Scientist: This site mixes greasy side chains with strands whose backbone groups need hydrogen bonds, and charged residues lie among them. How can one small chain satisfy all that? The target is a transport-associated OB type 2 domain-containing protein from Gemmatimonadota.

Target sequence: MDCREGGRGARALAPEPRILLLDELLSNLDPALRERTRHELREVITRVGITTVFVTHEQEEAFDLGDRIAVLNQGRLEQTGAPDELYEHPVNLFVATFVGRANVFRGKAARALGANGQGVLVVRPERLRFAGAGLPGFVRERRYIGAAAFFVVESDDHERFEVLAEPDAAKVGERVYVEATRVIAL

Starting minibinder: QDMDRLKARAERLGGPNASIAESPEAEEMVRRAKEAIRAARSAESDEELRRVLAELRPGEIYVILH

Co-folded model of the target and the binder:
């Protein structure tokens, strides 16, 4: 029988955990207040240093608050990791498309962007750029978001994808080529 | 004091949706992370989620994104 945990001195050195569980805490707030309230809450939690479990359905909250995130799909745990791990190294297509904007390429389009075989190539809009070669298409839409714009590009196979670039990088109706600076092969 | 402020803010913001446990063993790790987030919101429990919630690291913020 192992009774080492019975010693008073050994027990006095062990930390006593404190845990905070917050379940959809911010879901009832006006969207305009959520960011500020979340920031303030994070600061207090950090100052106290309490282990926290925060449950949310909002990706922005998860990526802003979490040191580690568990991504669920209808009750099933798909992946756990730090925010950058989930964003840069999703284990499957569900995670890739759930945690951020993702263009999904297959077949000829994927090969034009660097794929070596079958399967899915995921490219984030910020990892595509207009270039002199690559996947061809036409710019169909431009949505200004401030320092940048999202461009909707339609491939020759009539599939649409998004490119994040400087607002004046292309014009609606322009024939363009895109290349990827980083891809996620799944 | 910071703990008291956290408690007050959590109560004001969430009431029953906020739980603070300060032991014994963080009230059985907040009653097994409220029954593995109520059986993963009724899509049935996931043993892997239960394992993650049983091994929380001190001082970290773990987010369950569903």
């Amino acid at each position: 029988m192992d009774c080492r945990e019975g010693g008073r001195g050994a027990r006095a050195l062990a930390p006593e955990p404190r845990i905070l569980l917050l379940d959809e805490l911010l879901s009832n707030l006006d969207p305009a207040l959520r960011e500020r309230t979340r920031h303030e809450l994070r600061e207090v939690i950090t100052r106290v240093g309490i282990t926290t479990v925060f449950v949310t359905h909002e990706q922005e909250e998860a990526f802003d608050l979490g040191d580690r995130i568990a991504v669920l799909n209808q009750g099933r745990l798909e992946q756990t990791g730090a925010p950058d791990e989930l964003y840069e190294h999703p284990v499957n297509l569900f995670v890739a498309t759930f945690v951020g904007r993702a263009n999904v390429f297959r077949g000829k389009a994927a090969r034009a962007l660097g794929a070596n075989g079958q399967g899915v190539l995921v490219v984030r809009p910020e990892r595509l750029r207009f270039a002199g070669a690559g996947l061809p298409g036409f710019v169909r839409e431009r949505r200004y978001i401030g320092a940048a714009a999202f461009f909707v590009v339609e491939s020759d196979d009539h599939e649409r994808f998004e490119v994040l670039a400087e607002p004046d990088a292309a014009k609606v109706g322009e024939r363009v080529y895109v290349e990827a600076t980083r891809v996620i092969a799944l | 004091q910071d703990m008291d402020r956290l408690k007050a803010r959590a109560e004001r913001l969430g009431g029953p949706n906020a739980s603070i446990a300060e032991s014994p063993e963080a009230e059985e790790m907040v009653r097994r992370a409220k029954e593995a987030i109520r059986a993963a919101r009724s899509a049935e429990s996931d043993e892997e989620l239960r394992r993650v919630l049983a091994e929380l690291r001190p001082g970290e913020i773990y987010v369950i994104l569903h």

Colleague: The binder pairs two strands with target strands and lays its first helix against a target helix. All structures and binding effects here are computed, and none has been tested experimentally. Replacements are always in the binder, and the residues they touch are the target's.

Scientist: What about S19E, A33V and L65F together? Ser19 pairs with Leu21's backbone, Ala33 grazes Leu21, and Leu65 sits among Thr56, His57, Ala62 and Phe98.

Colleague: Predicted affinity is about the same, so the start remains the working design. Glu19 keeps the pairing and Val33 grazes Val53. Phe65 gains Ile69 and Val99 but leaves Thr56, suggesting a pocket with some latitude.

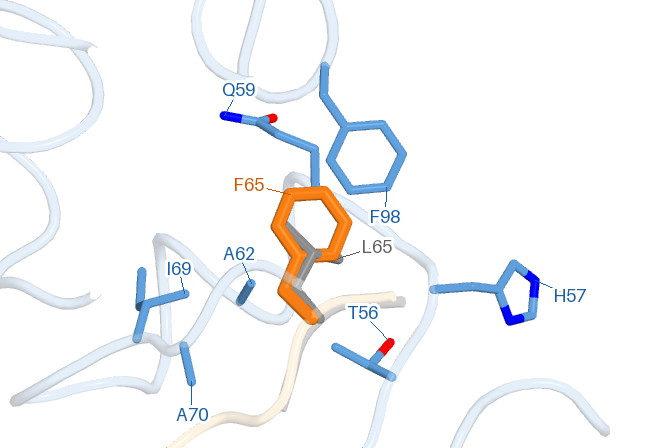
L65F near target Thr56, His57 and Phe98, with the old side chain gray, the new one orange and target residues blue. Here and below, any dashes link polar atoms that lie close in one sampled model; the discussion ignores those that don't recur across predictions.

Scientist: Next come A26S, I61L and Y62F. Ala26 rests on Pro17 and Ile19, Ile61 on Ile45 and Thr52, and Tyr62 on Arg68.

Colleague: That candidate comes out behind in the prediction. Leu61 and Phe62 add packing, but Leu61 loses a backbone bond to Arg68, Ser26 has no stable partner, and binder Ser23 loses its bond to Pro17. Any of these could contribute.

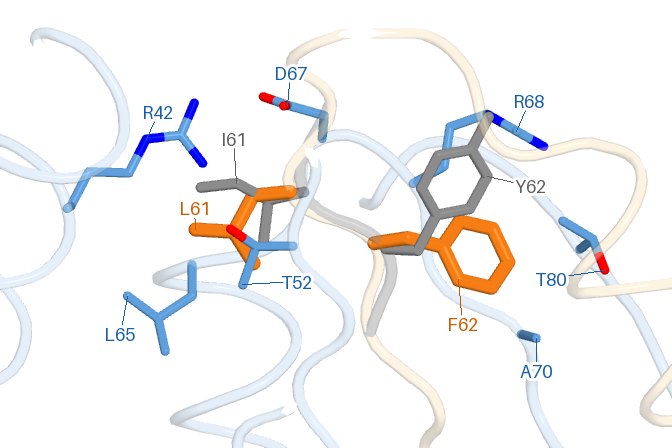
I61L and Y62F with target Arg42, Thr52, Asp67 and Arg68.

Scientist: And A18L, L53G and R57G? Ala18 skims Leu21, Leu22 and Leu25. Leu53 covers Val53, and Arg57 bonds to Thr51 through its backbone.

Colleague: Predicted affinity is much lower. Leu18 reaches Leu20 and Leu22, and Gly57 keeps the bond, but Gly53 abandons Val53. Glycine may also loosen the binder's second helix.

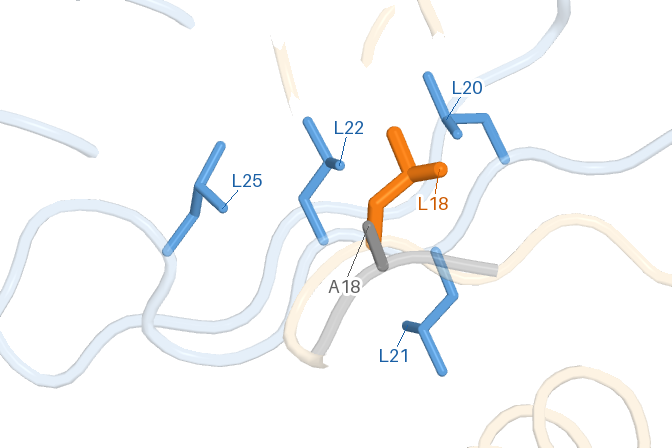
A18L beside target Leu20, Leu21, Leu22 and Leu25.

Scientist: Consider R9M, R57K and Y62L. Arg9 forms a salt bridge with Glu40, Arg57 lies near the like-charged Arg68, and Tyr62 leans on Arg68.

Colleague: This set is predicted to improve binding and becomes the working design. Met9 lies against Glu40, Leu41 and Val44, while Leu62 keeps the strand pairing. Lys57 only brushes Thr51, and Arg68 now forms a salt bridge with binder Glu60. Nonpolar burial and reduced repulsion are both plausible, but the credit can't be divided.

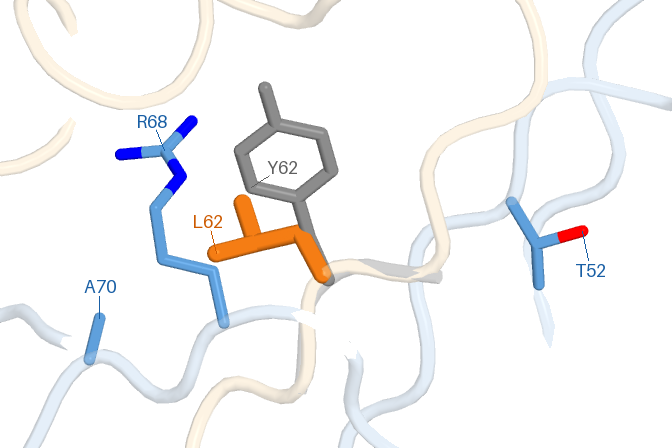
Y62L next to target Thr52, Arg68 and Ala70.

Scientist: How do G14Y, A26M and I37V fare? Gly14 hardly reaches Leu25, Ala26 sits on Pro17 and Ile19, and Ile37 contacts Val55.

Colleague: They fall far behind in the prediction. Tyr14 finds Leu22, Leu41 and Phe54, and Val37 shifts to Leu72. However, Met26 makes no lasting contact, and binder Val30 leaves Ile19 and Leu21. The added bulk may dislodge that loop.

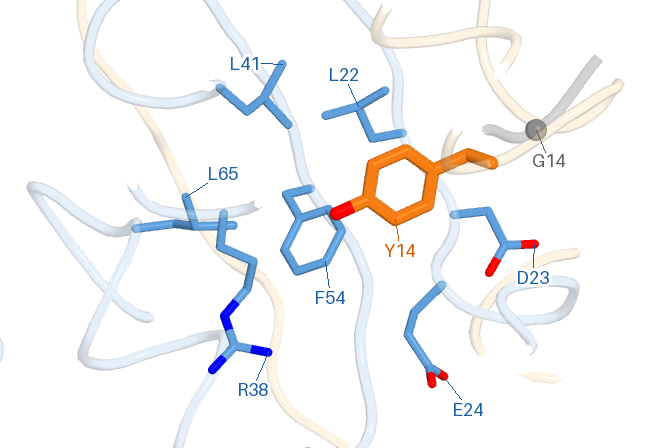
G14Y among target Leu22, Glu24, Leu41 and Phe54.

Scientist: What of G59N alone? Gly59 makes a backbone hydrogen bond to Thr51.

Colleague: Predicted affinity hardly moves, and the working design stays. Asn59 keeps the bond and adds contact with Gly49, so glycine seems dispensable here.

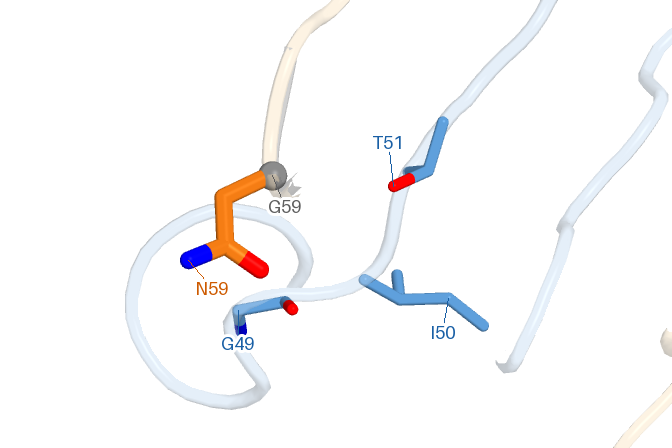
G59N beside target Gly49, Ile50 and Thr51.

Scientist: Now take E25I, L53S and L65I. Glu25 grazes Pro17, Leu53 covers Val53, and Leu65 fills the pocket by Phe98.

Colleague: The candidate is far inferior by the score. Neither Ile25 nor Ser53 holds a target contact, and Ile65 gives up Thr56, Glu58 and Gln59. Binder Ser23 also detaches from Glu16 and Pro17. Uncovering Val53 is again a suspect, though not an isolated one.

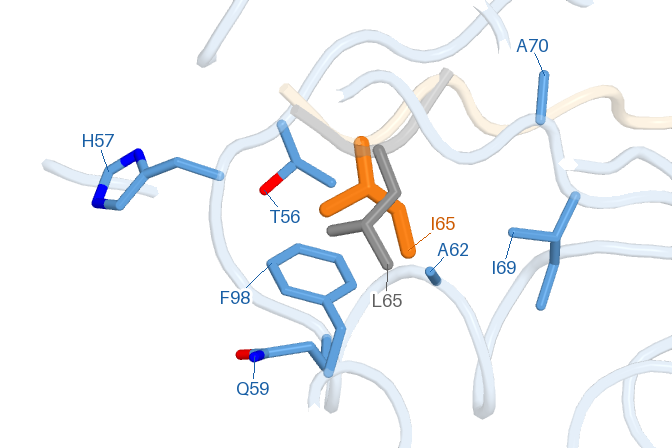
L65I with target Thr56, His57, Ala62 and Phe98.

Scientist: What happens with I37L, E60G and V63L? Ile37 touches Val55, Glu60 bridges to Arg68, and Val63 nestles against Phe54, Ala62 and Gly66.

Colleague: Predicted affinity decreases sharply. Leu37 adds Leu72, and Leu63 shifts toward Thr56, Phe63 and Ile69, while Gly60 forfeits the salt bridge. That loss, or crowding at position 63, could be responsible.

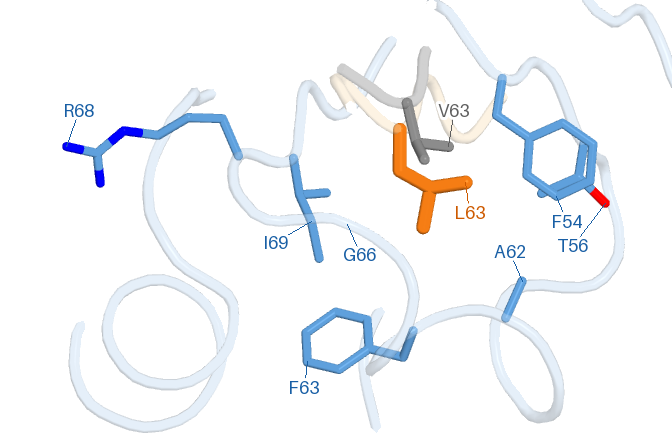
V63L among target Phe54, Thr56, Ala62 and Ile69.

Scientist: And S19E by itself, where serine pairs with Leu21's backbone?

Colleague: It is level by the score and isn't kept. Glu19 makes the same backbone bond, which needs no particular side chain.

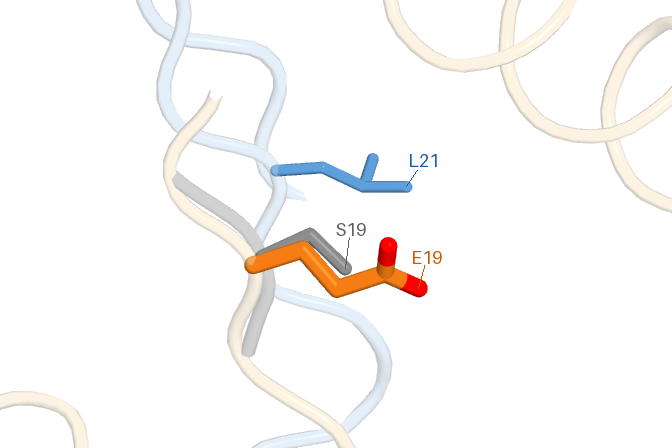
S19E opposite target Leu21.

Scientist: Suppose S19E comes with M29I and A40P. Besides Ser19's pairing, Met29 rests on Ile19 and Ala40 on Gly75.

Colleague: That combination is predicted to impair binding. Glu19 now also packs against Leu21 and Ile29 retains Ile19, but Pro40 scarcely meets Gly75 and binder Ile37 leaves Val55. Since S19E alone is neutral, the other replacements are likelier causes, perhaps through proline reshaping the loop.

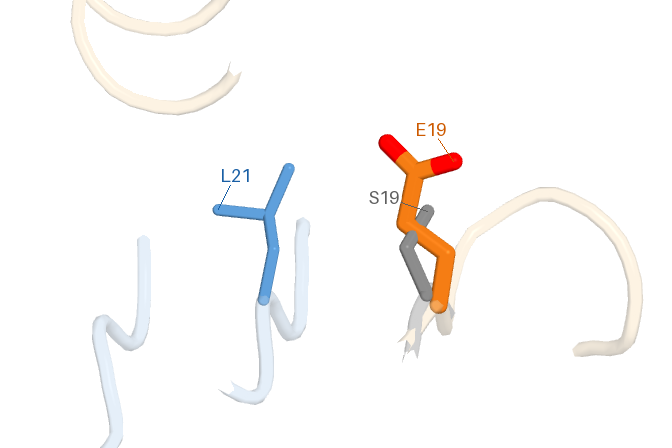
S19E and target Leu21 in this combined candidate.

Scientist: Next are N17H, L49S and I61D. Asn17 pairs with Asp23's backbone, Leu49 brushes Leu72, and Ile61 packs against Ile45, Thr52 and Gly66.

Colleague: Predicted affinity is far lower. His17 keeps the pairing, while Ser49 loses contact. Asp61 bonds to Thr52's backbone but leaves Ile45 and sits near Asp67. Placing a carboxylate in a greasy spot beside another acid is probably costly, although it isn't tested alone.

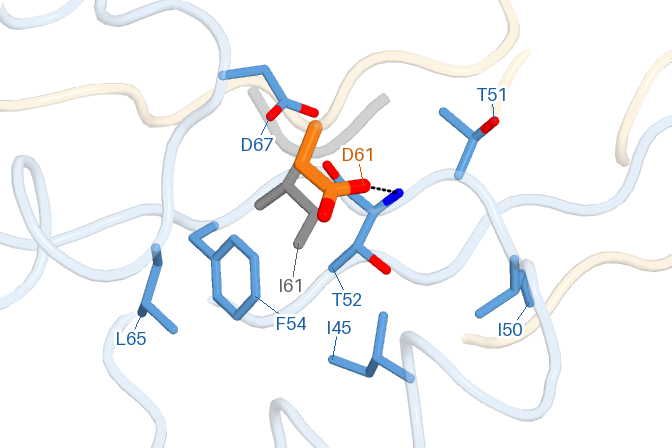
I61D near target Ile45, Thr52, Phe54 and Asp67.

Scientist: How about S19R, E22A and S42F? Ser19 pairs with Leu21, Glu22 lies on Arg18, and Ser42 has no regular partner.

Colleague: This candidate is inferior by the score. Arg19 and Ala22 keep those contacts, and Phe42 finds none. Binder Lys7 approaches Arg18, and binder Ser23 loses its side-chain bond to Pro17. Removing an acid near Arg18 may leave the area too positive.

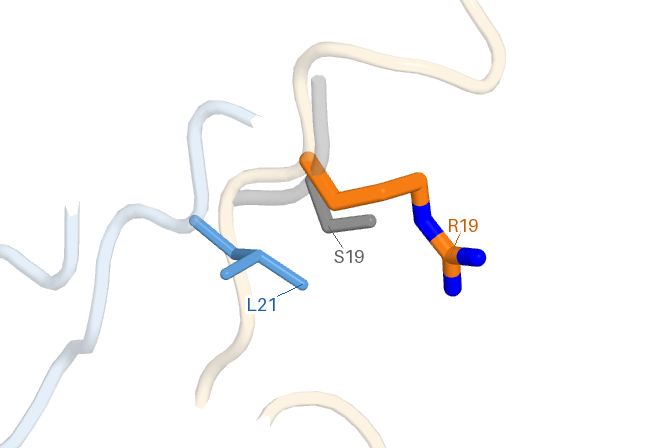
S19R across from target Leu21.

Scientist: What does M9L do? Met9 lies against Glu40, Leu41 and Val44.

Colleague: Predicted affinity increases, and this becomes the working design. Leu9 touches the same residues, so its own contacts don't explain the gain. Nearby, binder Leu13 gains Leu41 and a backbone bond with Leu26. Leucine, being less flexible than methionine, may seat the helix better.

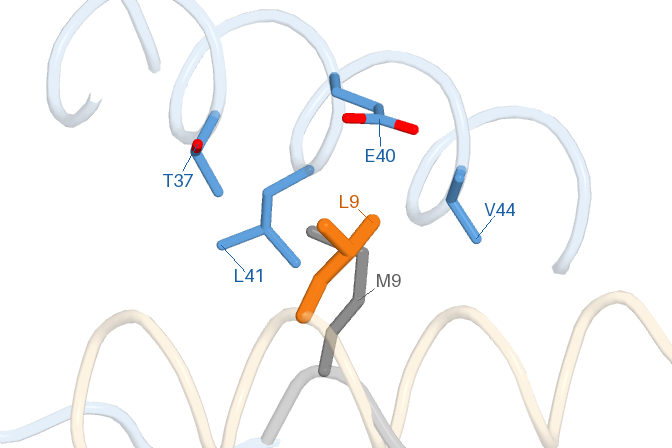
M9L against target Thr37, Glu40, Leu41 and Val44.

Scientist: And L65I alone? Leu65 contacts Thr56 through Gln59, plus Ala62, Ile69 and Phe98.

Colleague: Predicted affinity is essentially unchanged, so leucine stays. Ile65 keeps His57, Ala62, Ile69, Phe98 and the strand pairing, which apparently suffices. That points to E25I or L53S for the earlier large drop.

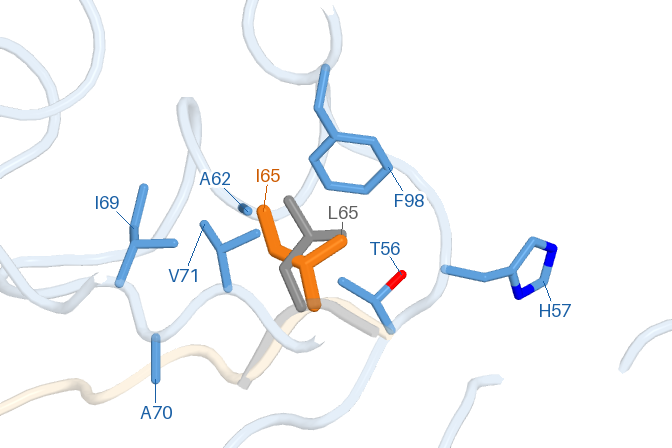
L65I beside target His57, Ala62, Ile69 and Phe98.

Scientist: What about V63K? Val63 is tucked against the target's Phe54, Ala62, Leu65 and Gly66.

Colleague: It is predicted to impair binding severely. Lys63 keeps the strand pairing, bonds to Glu61's backbone and forms a salt bridge with Asp64. Those gains probably can't repay putting a long, charged chain in a nonpolar space. Like Leu63, it loses the target's Leu65 and Gly66, suggesting that size matters too.

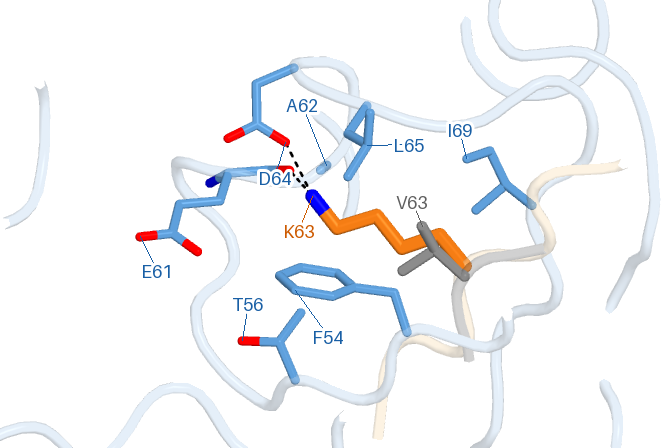
V63K with target Phe54, Glu61, Ala62 and Asp64.

Scientist: And S23A? Ser23 touches Glu16 and bonds to Pro17's backbone through both its own backbone and its hydroxyl.

Colleague: That comes out far behind in the prediction. Ala23 keeps the backbone bond and rests on Pro17, but the hydroxyl bond and the Glu16 contact disappear. The hydroxyl likely anchors this loop, and its bond is also missing from several other losing candidates.

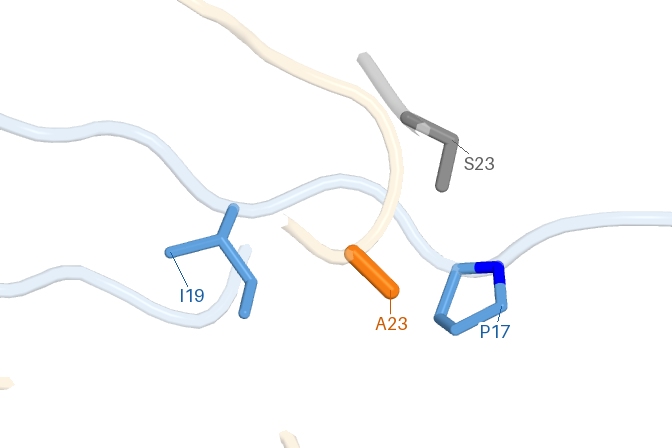
S23A near target Pro17 and Ile19, with the old binder laid onto the new pose.

Scientist: Which design is best overall?

Colleague: The one carrying R9L, R57K and Y62L relative to the start. Its predicted affinity is higher, and its interface is modeled with confidence.

Final sequence: QDMDRLKALAERLGGPNASIAESPEAEEMVRRAKEAIRAARSAESDEELRRVLAELKPGEILVILH

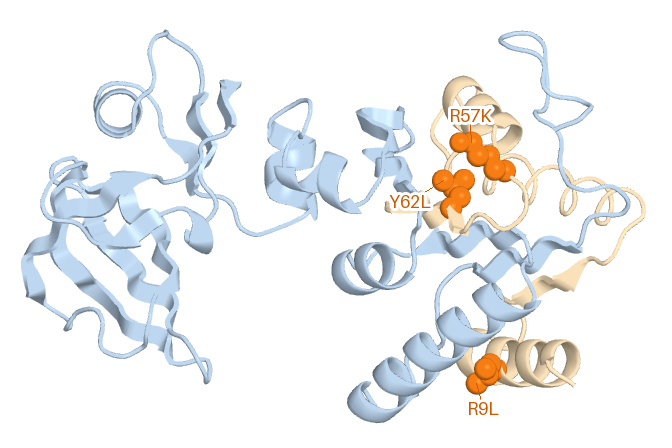
The final complex, with the target pale blue, the binder pale orange and side chains that differ from the start as orange spheres.

Scientist: So what does this target want from a binder?

Colleague: The predictions favor backbone pairing from binder residues 17 to 21 and 60 to 66, backed by well-fitted side chains. Single replacements give the clearest evidence: leucine at 9 against the target's helix, serine's hydroxyl at 23, and valine over lysine at 63. Binder position 65 accepts leucine, isoleucine and apparently phenylalanine, while 19 tolerates glutamate and 59 asparagine.

Combined replacements suggest, less firmly, keeping binder Ala26 small and nonpolar, Leu53 and Ile61 hydrophobic, and Glu60 paired with target Arg68. The predictions argue against burying charge along the binder's second strand or loosening its loop at target Pro17, even when new contacts appear in exchange.